# Nanobody mutations at the surface of a Sphingomonadaceae ester cyclase

The nanobody covered a helical stretch of an ester cyclase from Sphingomonadaceae, along with neighboring strands and loops, where charged and polar side chains lay beside hydrophobic ones. All structures were computer models, and the effects on binding were predicted from them rather than measured.

Target sequence: MSDLESIYRRYLAQCNERKFDELGEFMHDQLQLNGKAISRAGFADRLHSLIDAVPDFRWDLIDLVSSGCKLAVRNRTSGTPRTQWQGVEPNGNSVAVTELVFYTYRDGKIAEIWVLFDLAAIRAQLS

Starting nanobody: QVQLQESGGGLVQAGGSLRLSCAASGTISPSRVRGWYRQAPGKEREFVATIRGDGVPNYADSVKGRFTISRDNAKNTVYLQMNSLKPEDTAVYYCAVILDYYGYGDEDSNYWGQGTQVTVSS

Predicted structure:
């Protein structure tokens, strides 16, 4: 329980530091993202694309619950989009929205991610 | 808005090669991830390759060693060199600019091309 929390906090710190190509300690080389197979390098590609659109993007951990090899997380995500992001054109405004994630760990590394991002809130804040 | 146009598809015998091109209209940040996906009849669209703004590629296991992705930012174009083609590579190939962080949401958030058919005969 506390082991997964401390591991996740280090993982999230790595993401906020943009060290997306150094996630091998935290993540299997092959994993599931929202029901589809993806490599760790492919996941890093998506994170790089996110930062290109929202250079000041930040994850802030708000709450978590763990049970066995599962971790449920609520993050506040925030940033100022500079290019089209999530189907919405930038307008100079910053956004702050909730991100909910279920992780499944295998042998101490992330094997599966289910993530939900509050797109309605993004659209409302950028209108 | 960015529009993407694939070219270079066609019919080729197994073991042959094709080179796909994806020209973009409009301005795309050089740091954007560009990619290729494919969809065979009756199957879901699947990842083939991506290339980052710094040139780092990523490939699906099924194409690794046979396909090479590259980009020419001056021409706003991405290429997919496909060697040692197999009948299993038969699909419509789509180029993309990756804008969807999670890969599940509104696919309209990515820029997609219209697709080019690749057919590999045995």
């Amino acid at each position: 329980m506390s082991d997964l929390e401390s591991i996740y906090r280090r993982y999230l710190a790595q993401c906020n530091e943009r060290k997306f190509d150094e996630l091998g300690e935290f993540m299997h080389d092959q994993l599931q993202l929202n029901g589809k197979a993806i490599s760790r390098a492919g996941f890093a590609d998506r994170l790089h694309s996110l930062i290109d659109a929202v250079p000041d993007f930040r994850w802030d951990l708000i709450d978590l619950v763990s049970s066995g090899c599962k971790l449920a997380v609520r993050n506040r995500t925030s940033g100022t989009p500079r290019t089209q992001w999530q189907g919405v054109e930038p307008n100079g405004n910053s956004v702050a929205v909730t991100e909910l994630v279920f992780y499944t760990y295998r042998d101490g590394k992330i094997a599966e991610i289910w993530v939900l991002f509050d797109l309605a809130a993004i659209r409302a804040q950028l209108s | 808005q960015v529009q993407l146009q694939e070219s270079g598809g066609g019919l080729v015998q197994a073991g042959g090669s094709l080179r796909l091109s994806c020209a973009a209209s409009g301005t795309i940040s050089p740091s954007r991830v560009r990619g290729w996906y494919r969809q065979a009849p009756g199957k879901e669209r699947e990842f083939v390759a991506t290339i980052r703004g710094d040139g780092v590629p990523n490939y699906a296991d099924s194409v690794k060693g046979r396909f090479t992705i590259s980009r020419d930012n001056a021409k706003n174009t991405v290429y997919l060199q496909m060697n040692s083609l197999k009948p299993e590579d038969t699909a419509v190939y789509y180029c993309a600019v990756i804008l969807d962080y999670y890969g599940y949401g509104d696919e309209d958030s990515n820029y997609w091309g219209q697709g080019t058919q690749v057919t590999v005969s045995s």

Residues are numbered sequentially along each chain, without an antibody numbering scheme.

Initially, the binder's CDR1 and CDR2 loops made largely polar contacts with target Asp21, Asp45, His48 and Asp52, while CDR3 tyrosines reached target Leu47, Leu50, Trp59, Val115 and Phe117. Each design added one mutation to the reference, meaning the best design so far, and was compared with it. The starting nanobody was the first reference.

## 1. Ser29 to Glu

Mutating binder Ser29 to Glu in CDR1 left predicted binding essentially unchanged. The serine had hydrogen-bonded to target Asp52, whereas the glutamate, poorly suited to another carboxylate, rested against target Thr83. Binder Tyr104 gained a backbone hydrogen bond to target Asn34, and binder Asp100 lost one to target Arg46. These exchanges may have balanced out, and the reference was retained.

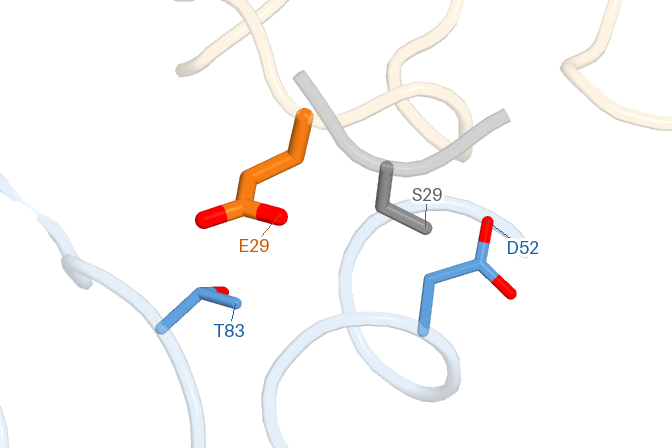
Binder Ser29 to Glu near target Asp52 and Thr83, with the old side chain gray, the new one orange and target residues blue. Here and below, any dashes link polar atoms that lie close in one sampled model; some don't hold up in repeat predictions, and the text doesn't count them.

## 2. Asp100 to Met

The modelled interface was about as good after mutation of binder Asp100 to Met in CDR3. The backbone hydrogen bond to target Arg46 gave way to a contact between methionine and target Gln86. Binder Tyr101 also reached target Phe117, and binder Tyr111 settled against target Gln84. The acid appeared dispensable in this pose, but methionine was not adopted.

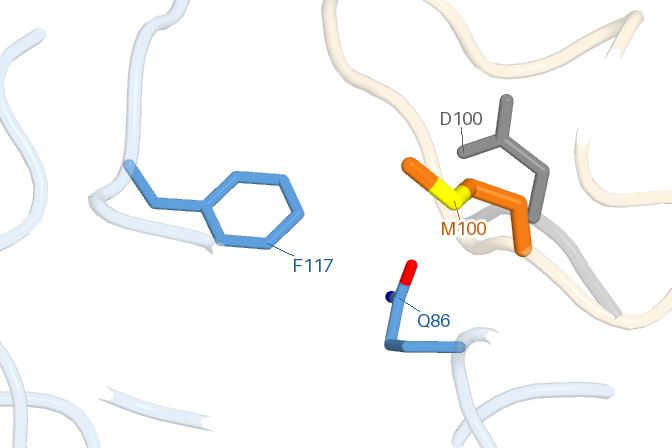
Binder Asp100 to Met, with target Gln86 and Phe117.

## 3. Tyr104 to Phe

Binder Tyr104 to Phe, in CDR3, was computed to be neutral and was set aside. Tyrosine had touched target Leu116 and hydrogen-bonded to the backbone of target Phe117. Phenylalanine, lacking the hydroxyl, lay against target Val115 and Phe117, and binder Tyr101 also met Phe117. Nonpolar contact plausibly compensated for the missing bond.

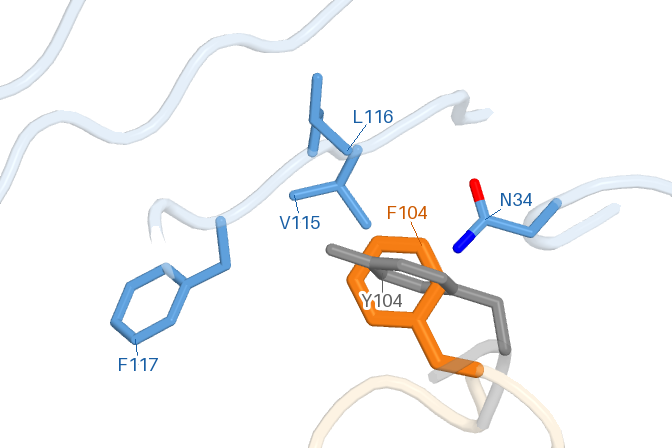
Binder Tyr104 to Phe, with target Asn34, Val115, Leu116 and Phe117.

## 4. Tyr111 to Leu

Changing binder Tyr111 to Leu made no appreciable difference to predicted binding. This CDR3 tyrosine had only grazed target Gln84, and the shorter leucine made no lasting contact, so there was probably little to lose. The reference stayed the same.

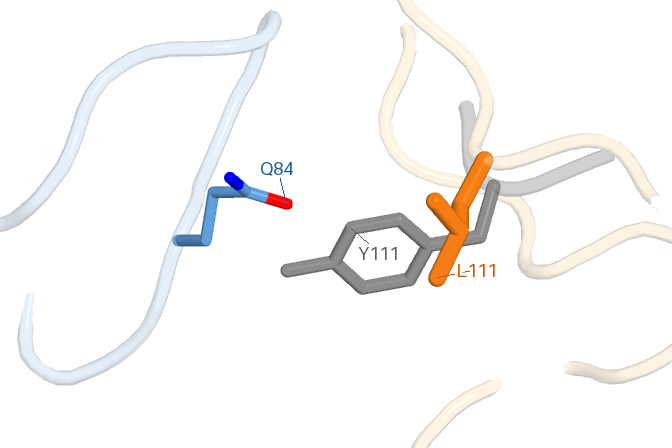
Binder Tyr111 to Leu, with target Gln84.

## 5. Asp108 to Glu

With binder Asp108 to Glu in CDR3, the modelled interface neither improved nor deteriorated. The mutation lengthened the side chain and preserved its charge, but neither acid engaged the target consistently. Binder Tyr101 picked up a contact with target Phe117, with no evident benefit, and the mutation was dropped.

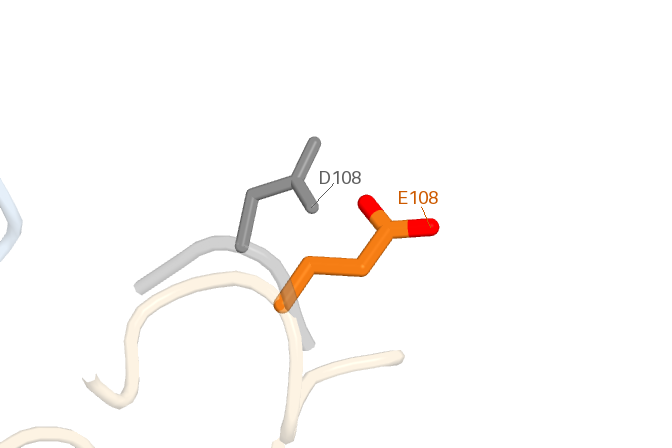
Binder Asp108 to Glu, with the old binder superimposed on the new pose and no target residue near enough to draw.

## 6. Asn58 to Tyr

Binder Asn58 to Tyr, in CDR2, was computed to be unfavorable and was rejected. Asparagine had sat against Ala41 on the target helix. The mutant could not be positioned reliably, so its contacts were unknown. A bulky ring may have been hard to accommodate so close to the helix.

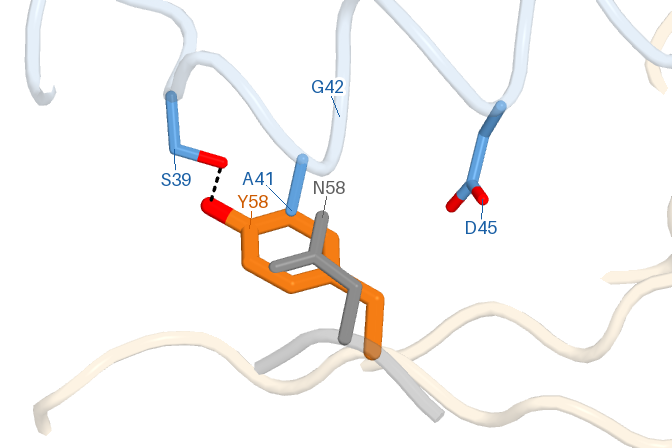
Binder Asn58 to Tyr, with target Ser39, Ala41, Gly42 and Asp45.

## 7. Tyr101 to Val

The design carrying binder Tyr101 to Val was predicted to bind about as tightly as the reference, which was kept. This CDR3 tyrosine had contacted target Leu47, Leu50 and Trp59 and hydrogen-bonded to Trp59. Valine retained only the Leu50 contact. That so much could be given up suggested that neither the ring nor its hydroxyl was essential.

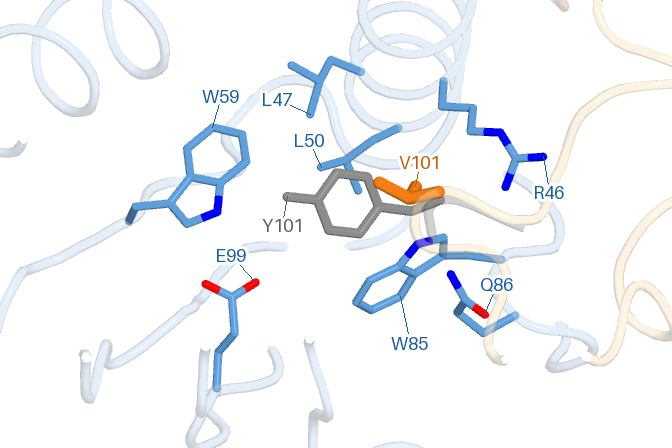
Binder Tyr101 to Val, with target Arg46, Leu47, Leu50, Trp59, Trp85, Gln86 and Glu99.

## 8. Tyr102 to Phe

Mutation of binder Tyr102 to Phe in CDR3 had little computed effect and was not carried forward. Tyrosine had hydrogen-bonded to target Glu99 and lain against target Glu99, Val115 and Phe117. Phenylalanine kept only the Phe117 contact, implying that the hydroxyl contributed little net benefit in this pose.

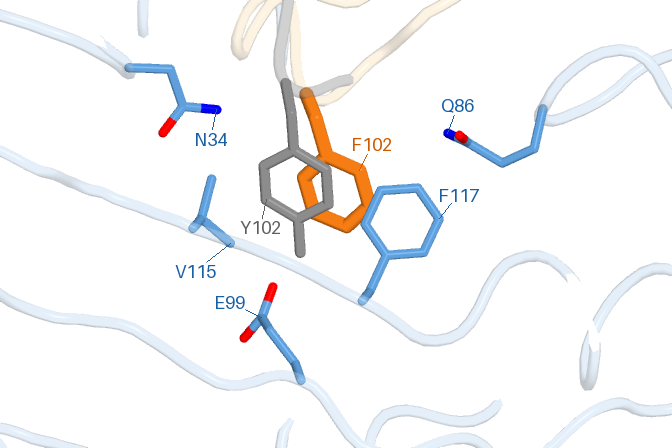
Binder Tyr102 to Phe, with target Asn34, Gln86, Glu99, Val115 and Phe117.

## 9. Tyr101 to Leu

Binder Tyr101 to Leu left the modelled interface level with the reference. Leucine exchanged the tyrosine's contacts with target Leu47, Leu50 and Trp59 for target Leu33 and Phe43, also hydrophobic partners. Binder Ile98 gained contact with target Arg46, and binder Asp100 hydrogen-bonded to target Gln86. The result looked like an even trade, and tyrosine remained.

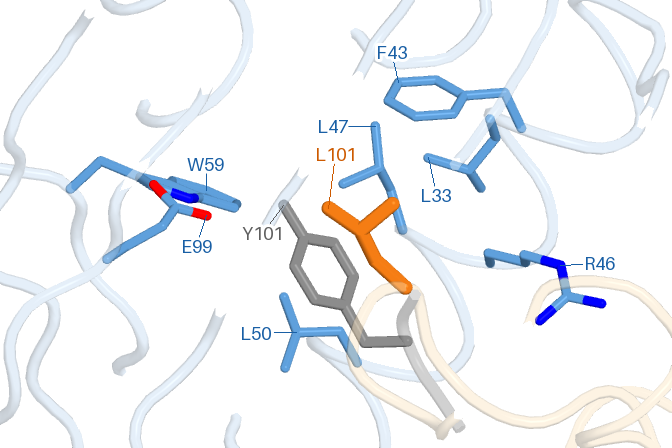
Binder Tyr101 to Leu, with target Leu33, Phe43, Arg46, Leu47, Leu50, Trp59 and Glu99.

## 10. Asn110 to Asp

After mutation of binder Asn110 to Asp in CDR3, the design was predicted to bind much more tightly. Asparagine had made no persistent contact, whereas aspartate, similar in size but negatively charged, formed a salt bridge with target Arg46.

The pose also shifted. Binder Ile98 came against target Arg46, and binder Asp100 met target Leu50 and hydrogen-bonded to target Trp85. Binder Tyr104 lost its contacts with target Leu116 and the Phe117 backbone. The charge pair probably favored this arrangement, although its own contribution could not be separated from the shift. This design became the reference.

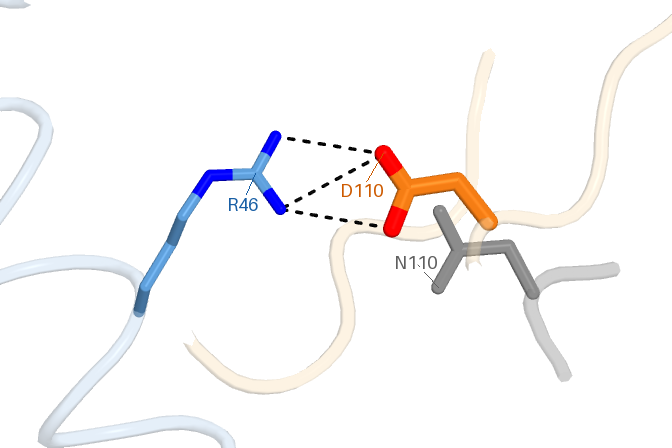
Binder Asn110 to Asp, with target Arg46.

## 11. Asp100 to Lys

Binder Asp100 to Lys was computed to be strongly unfavorable and was discarded. In the new reference, aspartate touched target Leu50 and hydrogen-bonded to target Trp85 and Gln86, and through its backbone to target Arg46. No dependable pose emerged with lysine, which cannot accept side-chain hydrogen bonds and would bring positive charge near Arg46. Methionine had been tolerated before the shift, so the demands on this position may have changed with the pose.

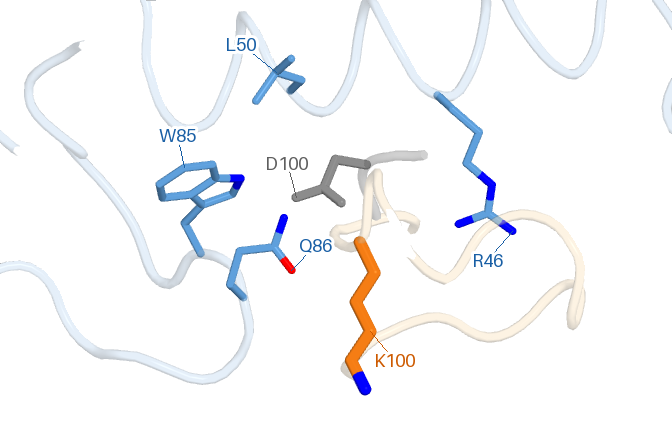
Binder Asp100 to Lys, with target Arg46, Leu50, Trp85 and Gln86.

## 12. Arg52 to Leu

The modelled interface deteriorated sharply with binder Arg52 to Leu in CDR2. Arginine had formed a salt bridge with target Asp21 and had both lain against and hydrogen-bonded to target His48. Leucine offers neither charge nor a side-chain donor, which may explain why the mutant's placement was uncertain. Arginine was retained.

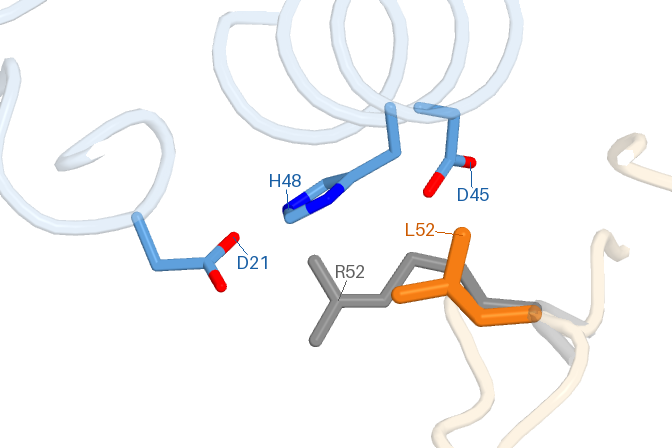
Binder Arg52 to Leu, with the variant superimposed on the earlier design's pose beside target Asp21, Asp45 and His48.

## 13. Ile98 to Asp

Mutating binder Ile98 to Asp in CDR3 gave a design predicted to bind far more weakly, and it was rejected. Isoleucine had rested against target Arg46 while its backbone hydrogen-bonded to target Ser49. The mutant's pose was unreliable. Although an acid near arginine might seem attractive, this position probably needed nonpolar bulk, and a further acid could have repelled binder Asp100 or Asp110.

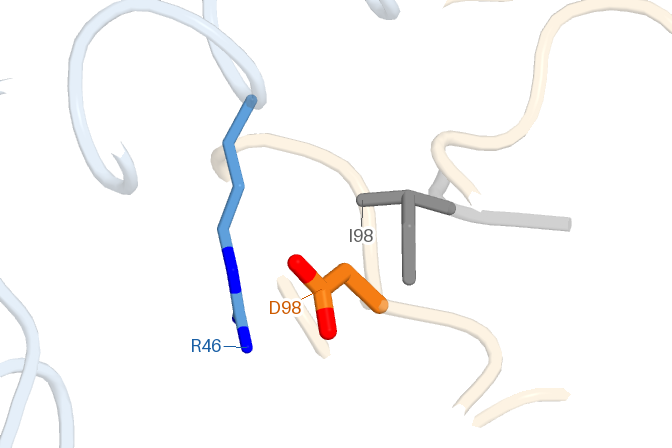
Binder Ile98 to Asp, with target Arg46.

## 14. Tyr101 to Ile

Binder Tyr101 to Ile was computed to be favorable. In the shifted pose, tyrosine had contacted target Phe43, Arg46, Leu47, Leu50, Trp59 and Val115, with hydrogen bonds to target Trp59 and Glu99. Isoleucine kept only Phe43, Arg46 and Leu47, while binder Tyr102 took over hydrogen bonding to Trp59.

The compact side chain may have fitted the helix while leaving room for its neighbor. Valine and leucine had been neutral, but in the earlier background, so a specific preference for isoleucine was not established. The design became the reference.

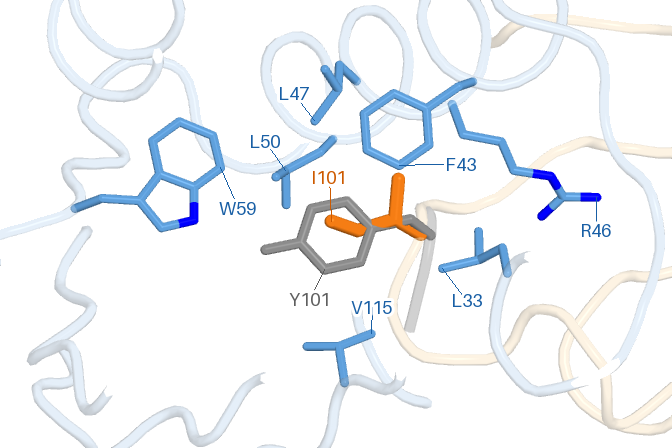
Binder Tyr101 to Ile, with target Leu33, Phe43, Arg46, Leu47, Leu50, Trp59 and Val115.

## 15. Asp100 to Thr

Binder Asp100 to Thr caused a large deterioration in the modelled interface and was not kept. Threonine preserved the backbone bond to target Arg46 but lost the contact with target Leu50 and the hydrogen bonds to target Trp85 and Gln86. Binder Val33 and Leu99 lost their contacts with target Ser49, and binder Arg52 its salt bridge with target Asp45, although binder Arg32 gained a hydrogen bond to target Thr83. Together with the lysine result, this suggested that the carboxylate helped secure the shifted pose.

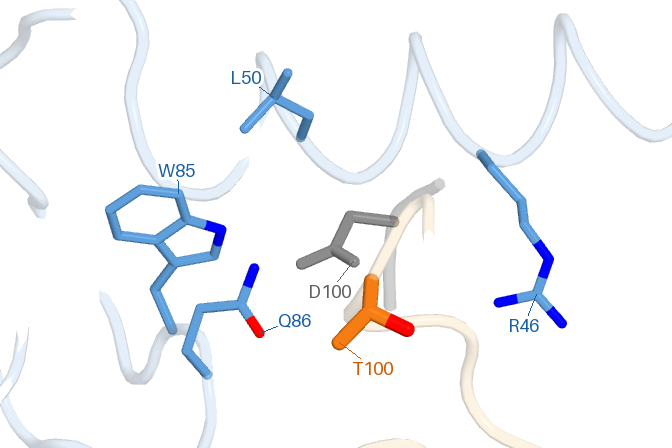
Binder Asp100 to Thr, with target Arg46, Leu50, Trp85 and Gln86.

## 16. Ile101 to Phe

The design with binder Ile101 to Phe was predicted to bind more weakly, so isoleucine stayed. Phenylalanine kept the contacts with target Phe43, Arg46 and Leu47 and added target Trp59 and Val115. However, the backbone hydrogen bond of binder Leu99 moved from target Ser49 to Arg46, and binder Asp100 lost its own to Arg46. The ring may have gained its extra reach by displacing the CDR3 backbone.

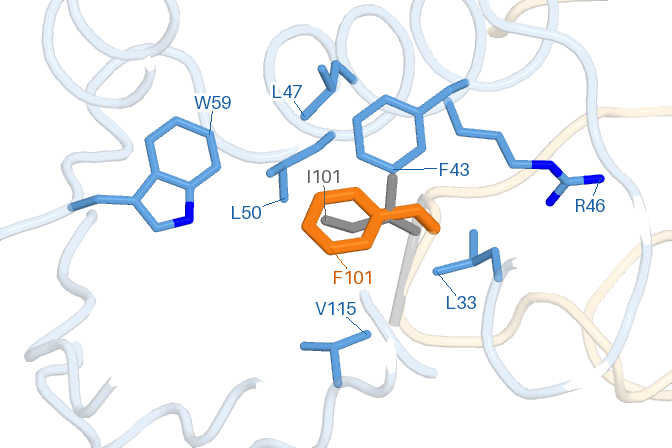
Binder Ile101 to Phe, with target Leu33, Phe43, Arg46, Leu47, Leu50, Trp59 and Val115.

## 17. Val33 to Lys

In CDR1, binder Val33 to Lys was computed to be highly unfavorable and was discarded. Valine had fitted against Asp45 and Ser49 on the target helix, and the mutant could not be placed with confidence. Lysine might have paired with Asp45, but it was possibly too long for this space and too near the positive charge of target Arg46.

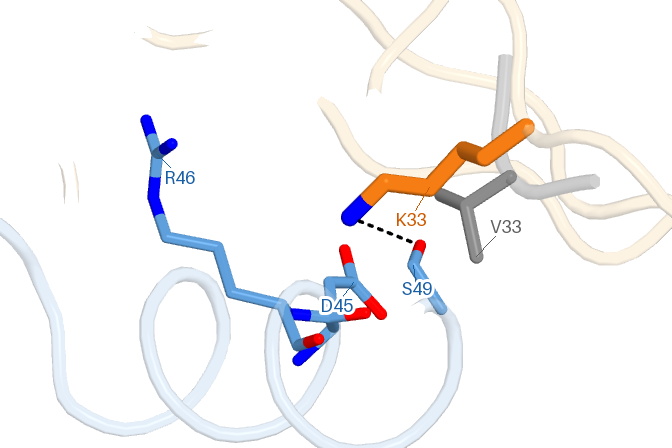
Binder Val33 to Lys, with target Asp45, Arg46 and Ser49.

## 18. Pro57 to Thr

The modelled interface improved with binder Pro57 to Thr in CDR2, and this design became the reference. Neither residue made sustained contact with the target. Elsewhere, binder Ile101 gained contact with target Leu33, and binder Tyr102 lost contact with target Leu50. These changes did not clearly explain the gain. Removing proline's backbone constraint may have helped CDR2 settle.

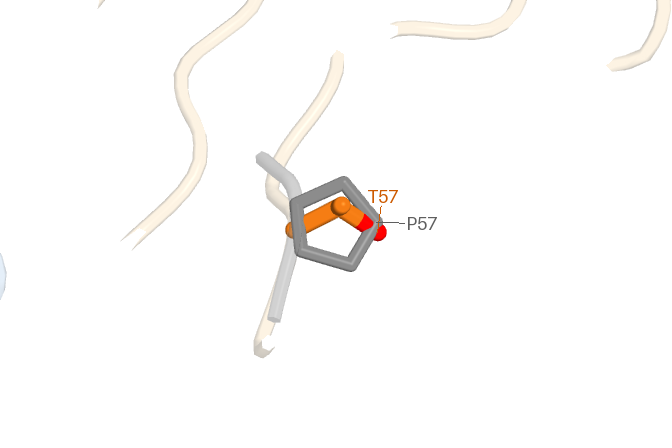
Binder Pro57 to Thr, with no target residue near enough to draw.

## The final design and what the target favors

The best design combined Asn110 to Asp, Tyr101 to Ile and Pro57 to Thr. It was predicted to bind much more tightly than the starting nanobody, and its interface was modelled with confidence.

Final nanobody: QVQLQESGGGLVQAGGSLRLSCAASGTISPSRVRGWYRQAPGKEREFVATIRGDGVTNYADSVKGRFTISRDNAKNTVYLQMNSLKPEDTAVYYCAVILDIYGYGDEDSDYWGQGTQVTVSS

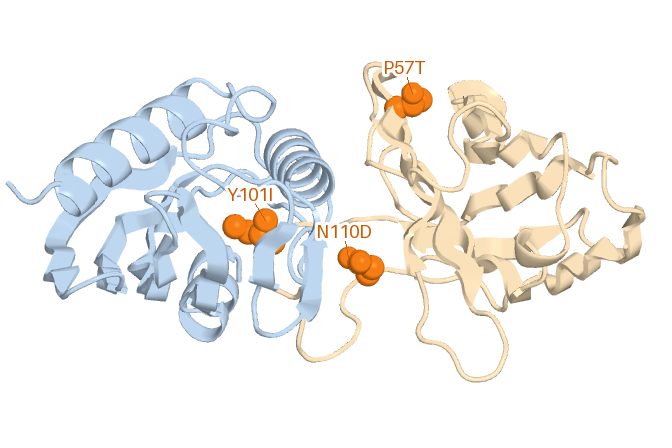
The whole final complex, with the target pale blue, the binder pale orange and side chains that differ from the start as orange spheres.

The predictions favored complementary charges around the target helix: an acid at binder position 110 for target Arg46, and arginine at binder position 52 for target Asp21, Asp45 and His48. With the former in place, they also favored aspartate at binder position 100, bonded to target Trp85 and Gln86.

Against the helix, the models preferred compact nonpolar side chains: binder Val33 at target Asp45 and Ser49, binder Ile98 at target Arg46, and binder Ile101 at target Leu33, Phe43, Arg46 and Leu47. Binder Asn58 hydrogen-bonded to target Asp45, and threonine was preferred to proline beside it. Binder Tyr102 covered target Phe57, Glu99, Val115 and Phe117, while binder Tyr104 lay along target Leu33 and Lys36 to Ile38. Each tyrosine tolerated phenylalanine, though this was tested only before the pose shifted.

The predictions argued against lysine at binder position 33, aspartate at 98, leucine at 52, lysine or threonine at 100, and aromatic bulk at 58 or 101. Overall, they favored well-placed charges and a snug fit that preserved the CDR3 backbone bonds to target Arg46 and Ser49 over simply adding contacts.